Mutating an antibody against flagellar protein FliT

The target is flagellar protein FliT from a Rhodospirillales bacterium: MLTDLYAQLTRLHGDLQKLVAAPCRDDDAAQLFARIAAIERKIVTFPPETIDDAIIKLQMLRMEAGGDLPDWQRQMLGQVVSVLKREAGSRQPAAT

The starting antibody Fv, with heavy (H:) and light (L:) chains each numbered sequentially: VH: QVQLQESGPGLVAPSQSLSITCTVSGFSLTDYSVNWVRQPPGKGLEWLGMIYLDGLTAYNSALKSRLSISKDNSKSQVFLKMNSLHTDDTARYYCARYSFGSLHYWGQGTTLTVSS VL: DIVLTQSPASLSASVGETVTITCRASGNIDGYVAWYQQKQGKSPQLLVYYAELLRDGVPSRFSGSGSGTQYSLKINSLQPDDFGSYYCQHGTGYPMTFGGGTKLEIK

Co-folded model of the target and the binder:
């Protein structure tokens, strides 16, 4: 389930921000980078199972491919993501 | 579209310091890390260091005492500084955007010649 | 730090041939391998990441494989435009390391 992996990725990026704000050991930074890399690889390779998974896949693909795609293709991907976000929102309870 | 462009002094004397600027467009430096790689003439690629999206830096251990990487997110610029230059530092210097374990986008590079 | 040993250091082959370049790591790198092509006077270009995934726009005659400490880049049906240098790279953030390179010359 990519949503759980994406949440973990977000937390690890927060942990990196804490290391930037305070003195840190090289081993601590290297461990966080390795954990981030492992989660990113799972998100790239794990097949999507839900609409939210598909949104995450498309957002990461759009960000990665942005410089290699013509503007009209990037715009089309953005339009697809917008529709999927509406469908995911209509199927999920409001966040607490 | 994603672009990176390096600019630097071209020619520098030994023992002096270097500053190279990487100007990026098509993405935000708050979202992606940028890496520095150099290539001496006729030789292979050597990783120098990186600055992560949140500002954390890491360096090639052999060069760490001479390197400093910083950035200005609002200007879309990454800076490479190197002290105590040697003629062995003559190389083409690249900045590149990291994604998914690799360097997906590269600048065209800028040549530094260290010569007396 | 992980050391990457590429072989061969140089290679000469004809258009239409199939070649394989290898990259051996000093320790297990778990498929965190990328391959780059660099043509004379140009920046490196990513071909393969995560050992076997082709970057968009890379022809399917390129393929990556391997596991553990041993990885390969295979080029089927060499084209005139394939000559240049090839580099493997390992990294999960930092530090990154590059192989020594393989120069591919097309006869």
């Amino acid at each position: 389930m990519l949503t759980d992996l994406y949440a973990q990725l977000t937390r690890l990026h927060g942990d990196l921000q804490k290391l930037v704000a305070a003195p840190c050991r090289d081993d601590d930074a290297a461990q966080l980078f390795a954990r981030i890399a492992a989660i990113e690889r799972k998100i790239v390779t794990f097949p999507p199972e839900t609409i939210d998974d598909a949104i995450i896949k498309l957002q990461m693909l759009r960000m990665e491919a942005g410089g290699d795609l013509p503007d009209w293709q990037r715009q089309m991907l953005g339009q697809v993501v917008s529709v999927l976000k509406r469908e995911a929102g209509s199927r999920q309870p409001a966040a607490t | 579209q994603v672009q990176l462009q390096e600019s630097g002094p071209g020619l520098v004397a030994p023992s002096q310091s270097l500053s190279i600027t990487c100007t990026v467009s098509g993405f935000s430096l708050t979202d992606y890390s940028v890496n520095w790689v150099r290539q001496p003439p006729g030789k292979g690629l050597e990783w120098l260091g990186m600055i992560y999206l949140d500002g954390l830096t890491a360096y090639n251990s052999a060069l760490k005492s001479r390197l400093s990487i910083s950035k200005d997110n609002s200007k879309s610029q990454v800076f490479l500084k190197m002290n105590s230059l040697h003629t062995d530092d003559t190389a083409r210097y690249y900045c590149a955007r990291y994604s998914f374990g690799s360097l997906h986008y590269w600048g065209q590079g800028t040549t530094l010649t260290v010569s007396s | 730090d992980i050391v990457l040993t590429q072989s061969p250091a140089s290679l000469s082959a004809s258009v239409g041939e199939t070649v394989t370049i290898t990259c051996r790591a000093s320790g297990n790198i778990d498929g965190y391998v990328a391959w780059y092509q660099q043509k004379q006077g140009k920046s490196p270009q990513l071909l393969v990441y995560y050992a076997e995934l082709l970057r968009d726009g890379v022809p399917s005659r390129f393929s990556g494989s391997g596991s553990g400490t041993q990885y390969s880049l295979k080029i089927n049906s060499l084209q005139p435009d394939d000559f240049g240098s090839y580099y493997c790279q390992h990294g999960t953030g930092y530090p990154m390391t590059f192989g020594g390179g393989t120069k591919l010359e097309i006869k």

Every structure and every effect on binding here is a computed prediction, and none has been measured.

Suppose someone swaps in H:R97->G. Is that a predicted upgrade for binding? No, a downgrade. In the starting design this CDR-H3 arginine forms a salt bridge with the target's E64. Glycine has no side chain to answer that charge, which may explain the loss, though the variant cannot be placed reliably on the target. The starting design remains the running best.

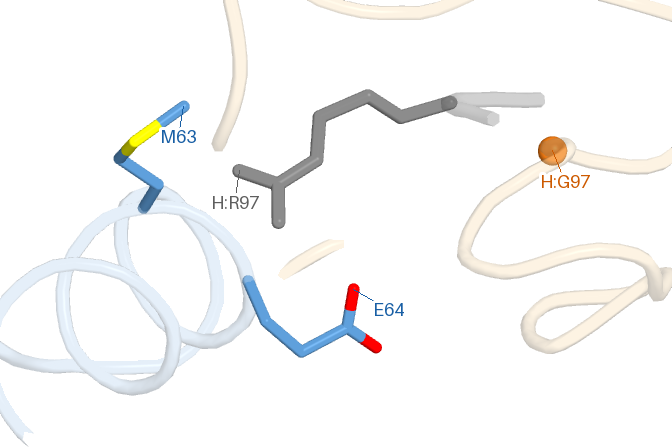
H:R97->G beside target M63 and E64, with the old side chain gray, the new one orange and the target's residues blue. Throughout, dashed lines are the polar contacts of just the one model drawn; the description keeps to bonds found in a majority of the models.

Is the L:L53->Y variant expected to bind weaker than the running best, or stronger? Weaker, most likely. The leucine, in CDR-L2, only grazes the target's V44 and T45. A larger ring might seem a way to reach them, but tyrosine yields no dependable model of the complex, and such faint original contacts do not explain why.

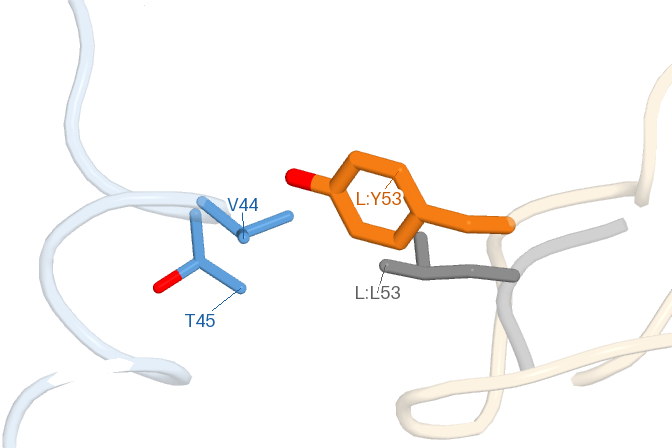
L:L53->Y with target V44 and T45.

Is the H:D54->N variant worth synthesizing if my goal is tighter binding? Yes, it is predicted to bind better. The CDR-H2 aspartate rests against the target's L16, Q17 and V20 and hydrogen bonds to the backbone of Q17. Asparagine stays against V20 and bonds to the backbone of L16 instead, while H:Q1 loses touch with target G67. A neutral amide probably suits this greasy patch better than a charge, and it can donate a hydrogen bond. This variant becomes the running best.

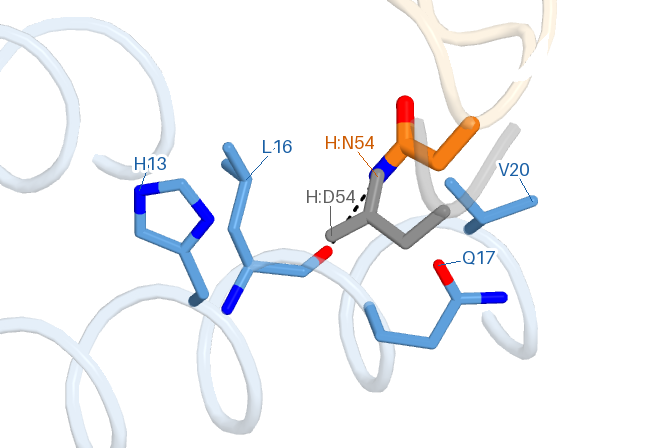
H:D54->N with target H13, L16, Q17 and V20.

What happens to binding when the binder carries H:L56->I? It is predicted to stay about level. Leucine at this CDR-H2 position lies against the target's V20 and F33, and isoleucine keeps both and also reaches L16. The two are equally sized hydrocarbons, and the added contact brings no clear benefit, so leucine stays.

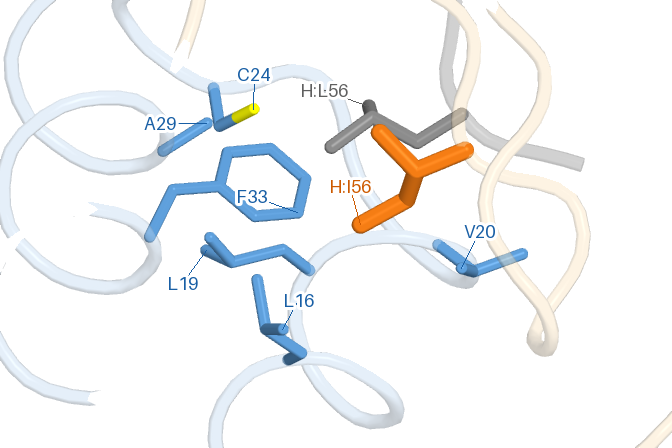
H:L56->I with target L16, V20 and F33 among the nearby residues.

Would H:Y32->G + H:S99->M + H:F100->I be an upgrade? No, the prediction is a large downgrade. H:Y32 in CDR-H1 hydrogen bonds to the backbone of target M63 and E64. In CDR-H3, H:S99 bonds to E64, and H:F100 sits against E40, V44, M60 and E64. The variant removes the hydroxyls and aromatic rings around E64 all at once and has no reliable binding geometry. This result alone cannot apportion the blame.

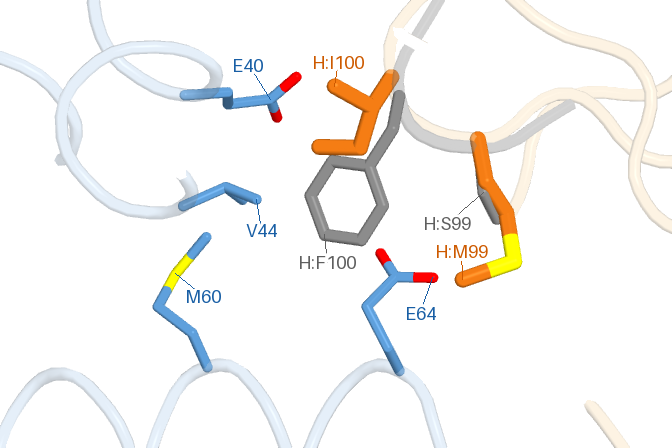
H:F100->I and H:S99->M, laid onto the earlier design's pose, with target E40, V44, M60 and E64.

Does L:L53->D make for weaker or stronger binding? Much weaker, by the prediction. The leucine's light brush with target V44 and T45 gives way to an uncertain complex. A charge beside valine may be unwelcome, but uncharged tyrosine also loses here. Perhaps leucine helps shape CDR-L2, something its target contacts would not reveal.

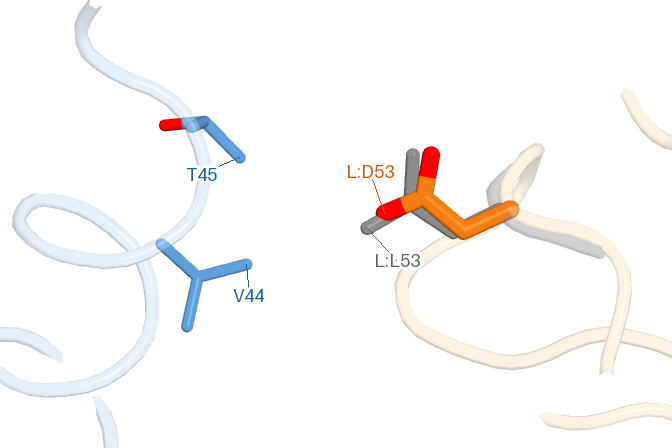
L:L53->D with target V44 and T45.

If I want tighter binding, is H:Y52->I + L:Y50->S + L:L53->W worth making? No, it is expected to bind far worse. H:Y52 in CDR-H2 presses on the target's L16 and F33, L:Y50 in CDR-L2 on R41 and V44, and L:L53 skims V44 and T45. The variant cannot be positioned with confidence. Losing aromatic rings from separate patches is a plausible cause, but the tryptophan could contribute too.

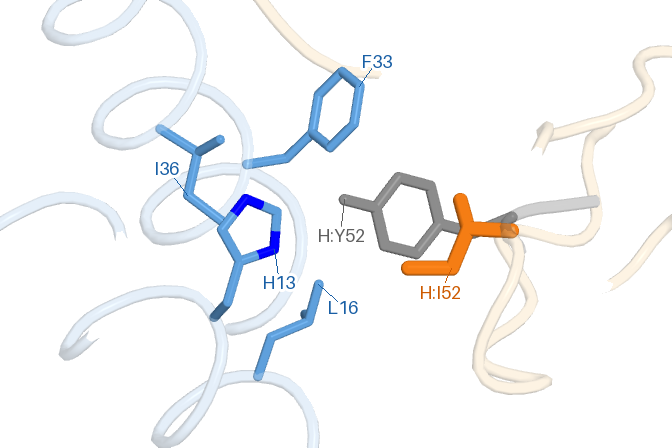
H:Y52->I with target H13, L16, F33 and I36.

How does binding respond to L:Y94->K? It is predicted to deteriorate sharply. This CDR-L3 tyrosine covers the target's A30 and F33, both nonpolar. Lysine offers a flexible, charged chain in place of a flat ring, probably a poor partner for that surface, and no trustworthy arrangement of the complex emerges.

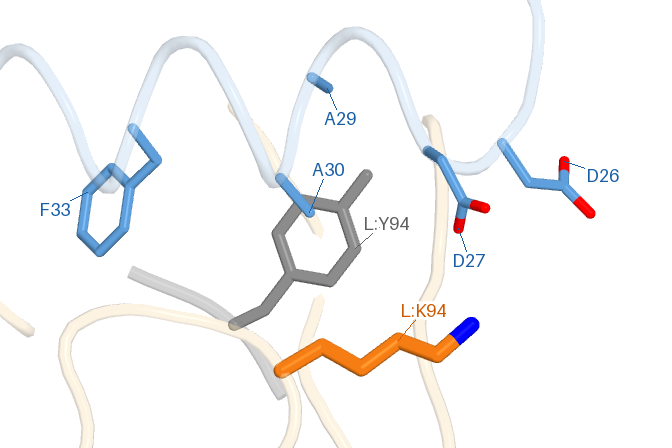
L:Y94->K with target A30, F33 and their neighbors.

Suppose L:Y50->H goes in. Is that an upgrade? No, a large predicted downgrade. Tyrosine lies along the target's R41 and V44, whereas the histidine variant finds no convincing fit. The smaller, more polar ring may cover the valine and the arginine's long side chain less well. Simply keeping a ring here appears insufficient.

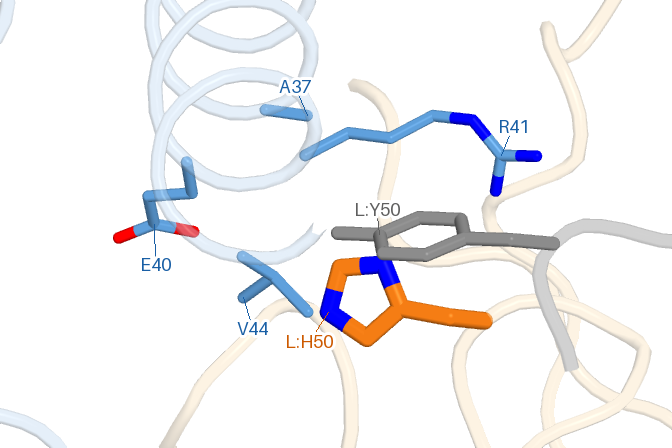
L:Y50->H with target A37, E40, R41 and V44.

Would H:R97->V bind weaker than the running best, or stronger? Far weaker, according to the model. In the running best the arginine only just reaches target E64, yet with valine the placement of the antibody becomes uncertain. So slight a contact hardly accounts for the drop. Taken with the glycine result, it suggests that arginine supplies useful charge near E64, supports CDR-H3, or both.

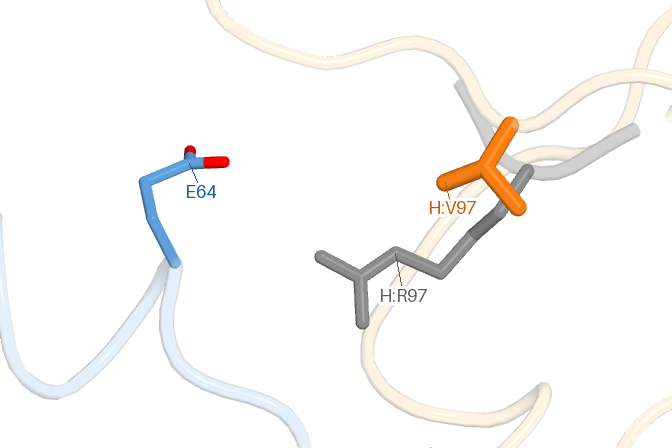
H:R97->V with target E64.

Is L:D30->N worth synthesizing for tighter binding? No, it is predicted to bind worse. This CDR-L1 aspartate hydrogen bonds to the target's R41 through its own backbone, which asparagine could also do, but the variant gives no reliable complex. The contact therefore does not explain the result. A negative charge in the general vicinity of R41 may help.

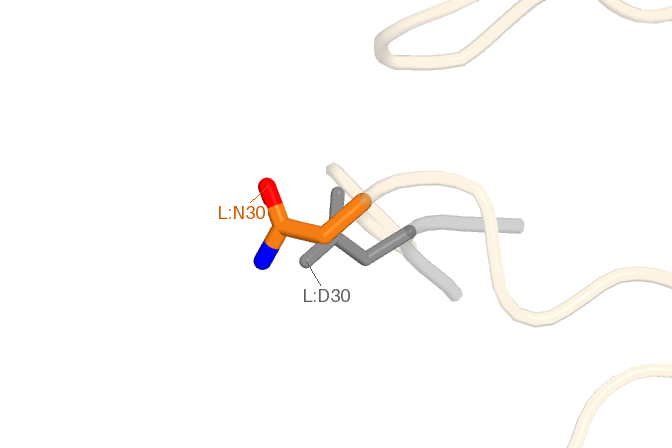
L:D30->N, with no target residue close enough to be drawn.

What happens with H:F100->I alone? Predicted binding deteriorates greatly. Phenylalanine spans the target's E40, V44, M60 and E64, and with isoleucine the model settles on no clear pose. Both are hydrophobic, so shape probably matters: a branched side chain may fit badly where a flat ring lies. This mutation could by itself account for the earlier loss in the variant that included it.

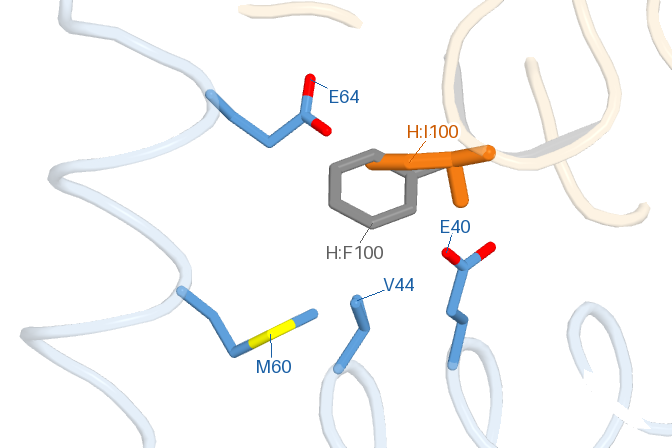
H:F100->I, laid onto the earlier design's pose, with target E40, V44, M60 and E64.

Would swapping in L:Y32->I be an upgrade? Yes, a large predicted upgrade. Tyrosine and isoleucine at this CDR-L1 position both lie against the target's A37 and R41. Around them, L:Y50 gains contact with target T45, while L:T92 leaves A37 and L:Y94 leaves A30. A compact side chain may let the light chain seat better against the helix, although the contacts do not explain the size of the gain. This is the new running best.

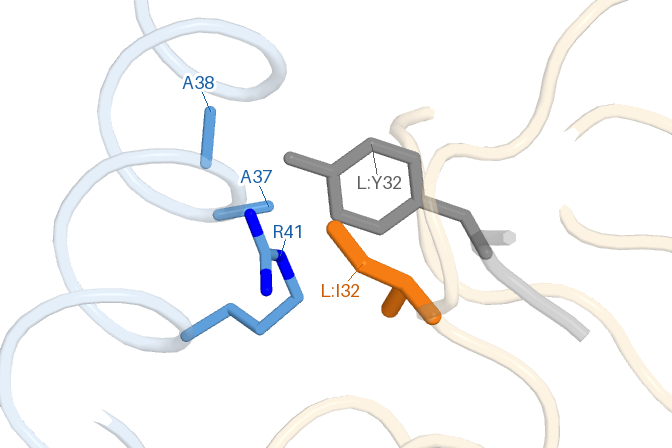
L:Y32->I with target A37, A38 and R41.

Is H:L56->V + H:R97->S + L:D30->M a weaker binder or a stronger one? Much weaker, the prediction says. Valine keeps the leucine's contacts with target V20 and F33 and adds L16. Methionine preserves the backbone bond to target R41, and L:G31 gains one, though L:Y50 slips off T45. Serine makes no lasting contact, whereas H:R97 in the running best bonds to the backbone of target E64. Earlier results make the arginine and aspartate replacements the likeliest causes, but neither is isolated here.

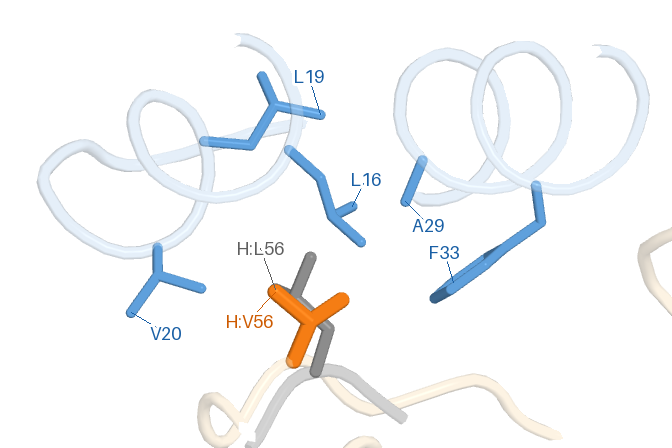
H:L56->V with target L16, L19, V20, A29 and F33.

Is H:Y52->H worth making if I am after tighter binding? Yes, binding is expected to improve. Tyrosine touches the target's H13, L16 and F33 and hydrogen bonds to H13. Histidine keeps only L16 and F33, and H:Y32 loses its bond to the backbone of target M63. However, H:L56 now reaches target L16 and L19, suggesting that the smaller ring lets CDR-H2 nestle closer. The mutation joins the running best.

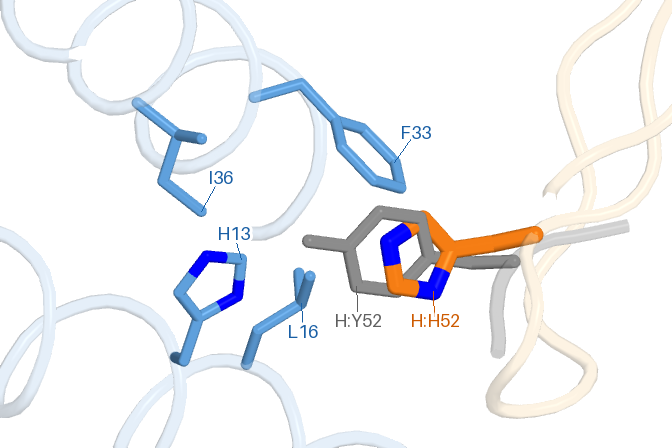
H:Y52->H with target H13, L16, F33 and I36.

What becomes of binding with H:D31->S + H:Y32->H + H:A58->L? It is predicted to improve. In CDR-H1, H:S31 grazes target G67, where aspartate had no steady contact. H:H32 keeps the tyrosine's bond to the backbone of target E64, adds another hydrogen bond to that residue and lies against it. In CDR-H2, H:L58 reaches target D26, A30 and F33, where alanine made no steady contact. H:R97 also forms a salt bridge with E64, while H:L56 leaves F33. Better polar pairing and fuller hydrophobic cover may both help, but credit cannot be divided. All three mutations are carried forward.

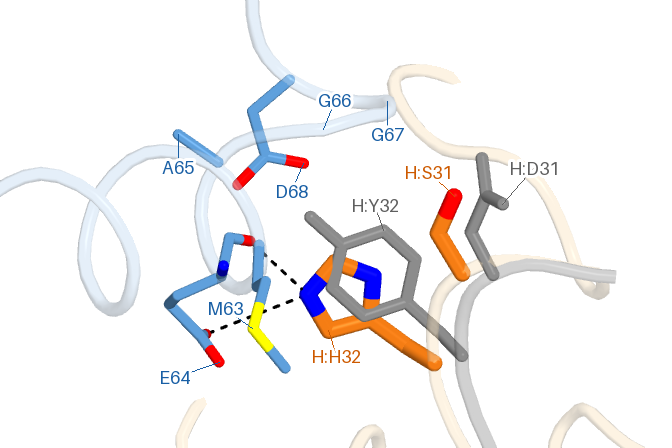
H:Y32->H and H:D31->S with target M63, E64, G67 and neighboring residues.

Suppose someone introduces H:L58->H + H:Y98->R + H:F100->G. Is that an upgrade? No, a predicted downgrade. Histidine only brushes target D26 and A30, giving up the leucine's contact with F33. In CDR-H3, arginine forms a salt bridge with target E40, where tyrosine merely grazed A37 and E40, but glycine loses the phenylalanine's hold on V44 and E64. The lost packing plausibly outweighs the new charge pair, whose own value remains unknown. The running best is unchanged.

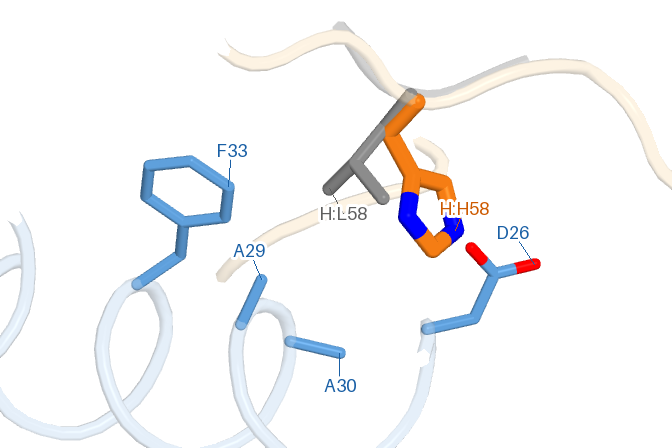
H:L58->H with target D26, A29, A30 and F33.

Which design comes out best overall? It carries H:D31->S + H:Y32->H + H:Y52->H + H:D54->N + H:A58->L + L:Y32->I, has a confidently modelled interface, and is predicted to bind far better than the start.

Its sequence is: VH: QVQLQESGPGLVAPSQSLSITCTVSGFSLTSHSVNWVRQPPGKGLEWLGMIHLNGLTLYNSALKSRLSISKDNSKSQVFLKMNSLHTDDTARYYCARYSFGSLHYWGQGTTLTVSS VL: DIVLTQSPASLSASVGETVTITCRASGNIDGIVAWYQQKQGKSPQLLVYYAELLRDGVPSRFSGSGSGTQYSLKINSLQPDDFGSYYCQHGTGYPMTFGGGTKLEIK

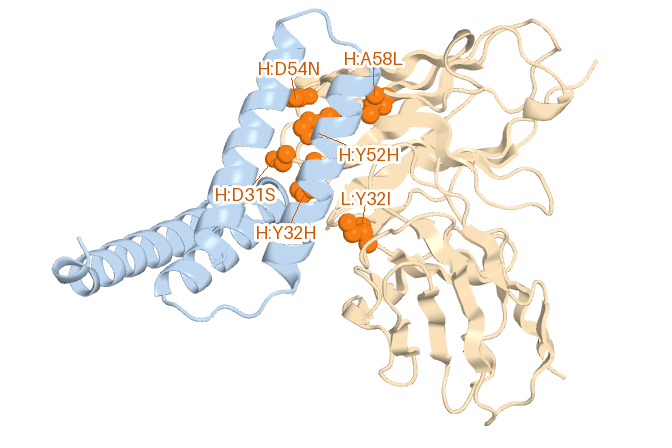
The whole final complex, with the target pale blue, the binder pale orange and the side chains that differ from the start as orange spheres.

So what does this target want from a binder? The predictions favor hydrophobic cover on its helices, with polar partners for its acidic residues. Target F33 is surrounded by H:M50, H:H52, H:L58 and L:Y94, and the neighboring L16, L19 and V20 take an aliphatic side chain at H:56, either leucine or isoleucine. Neutral asparagine is favored over aspartate at H:54, and histidine over tyrosine at H:52. Along target A37, R41, V44 and T45, the preferred pairing is compact L:I32 with aromatic L:Y50, while L:D30 lends its backbone to R41. H:F100 lays its ring across target V44 and E64. That glutamate also takes hydrogen bonds from H:H32 and H:S99 and a salt bridge from H:R97, which reaches target D68 as well. H:K64 pairs with target D26.

And what should be avoided? The predictions disfavor stripping the arginine from H:97, trading H:F100 for isoleucine, shrinking L:Y50 and putting lysine at L:94. They also favor leaving L:L53 and L:D30 alone, even though those side chains make little direct contact with the target.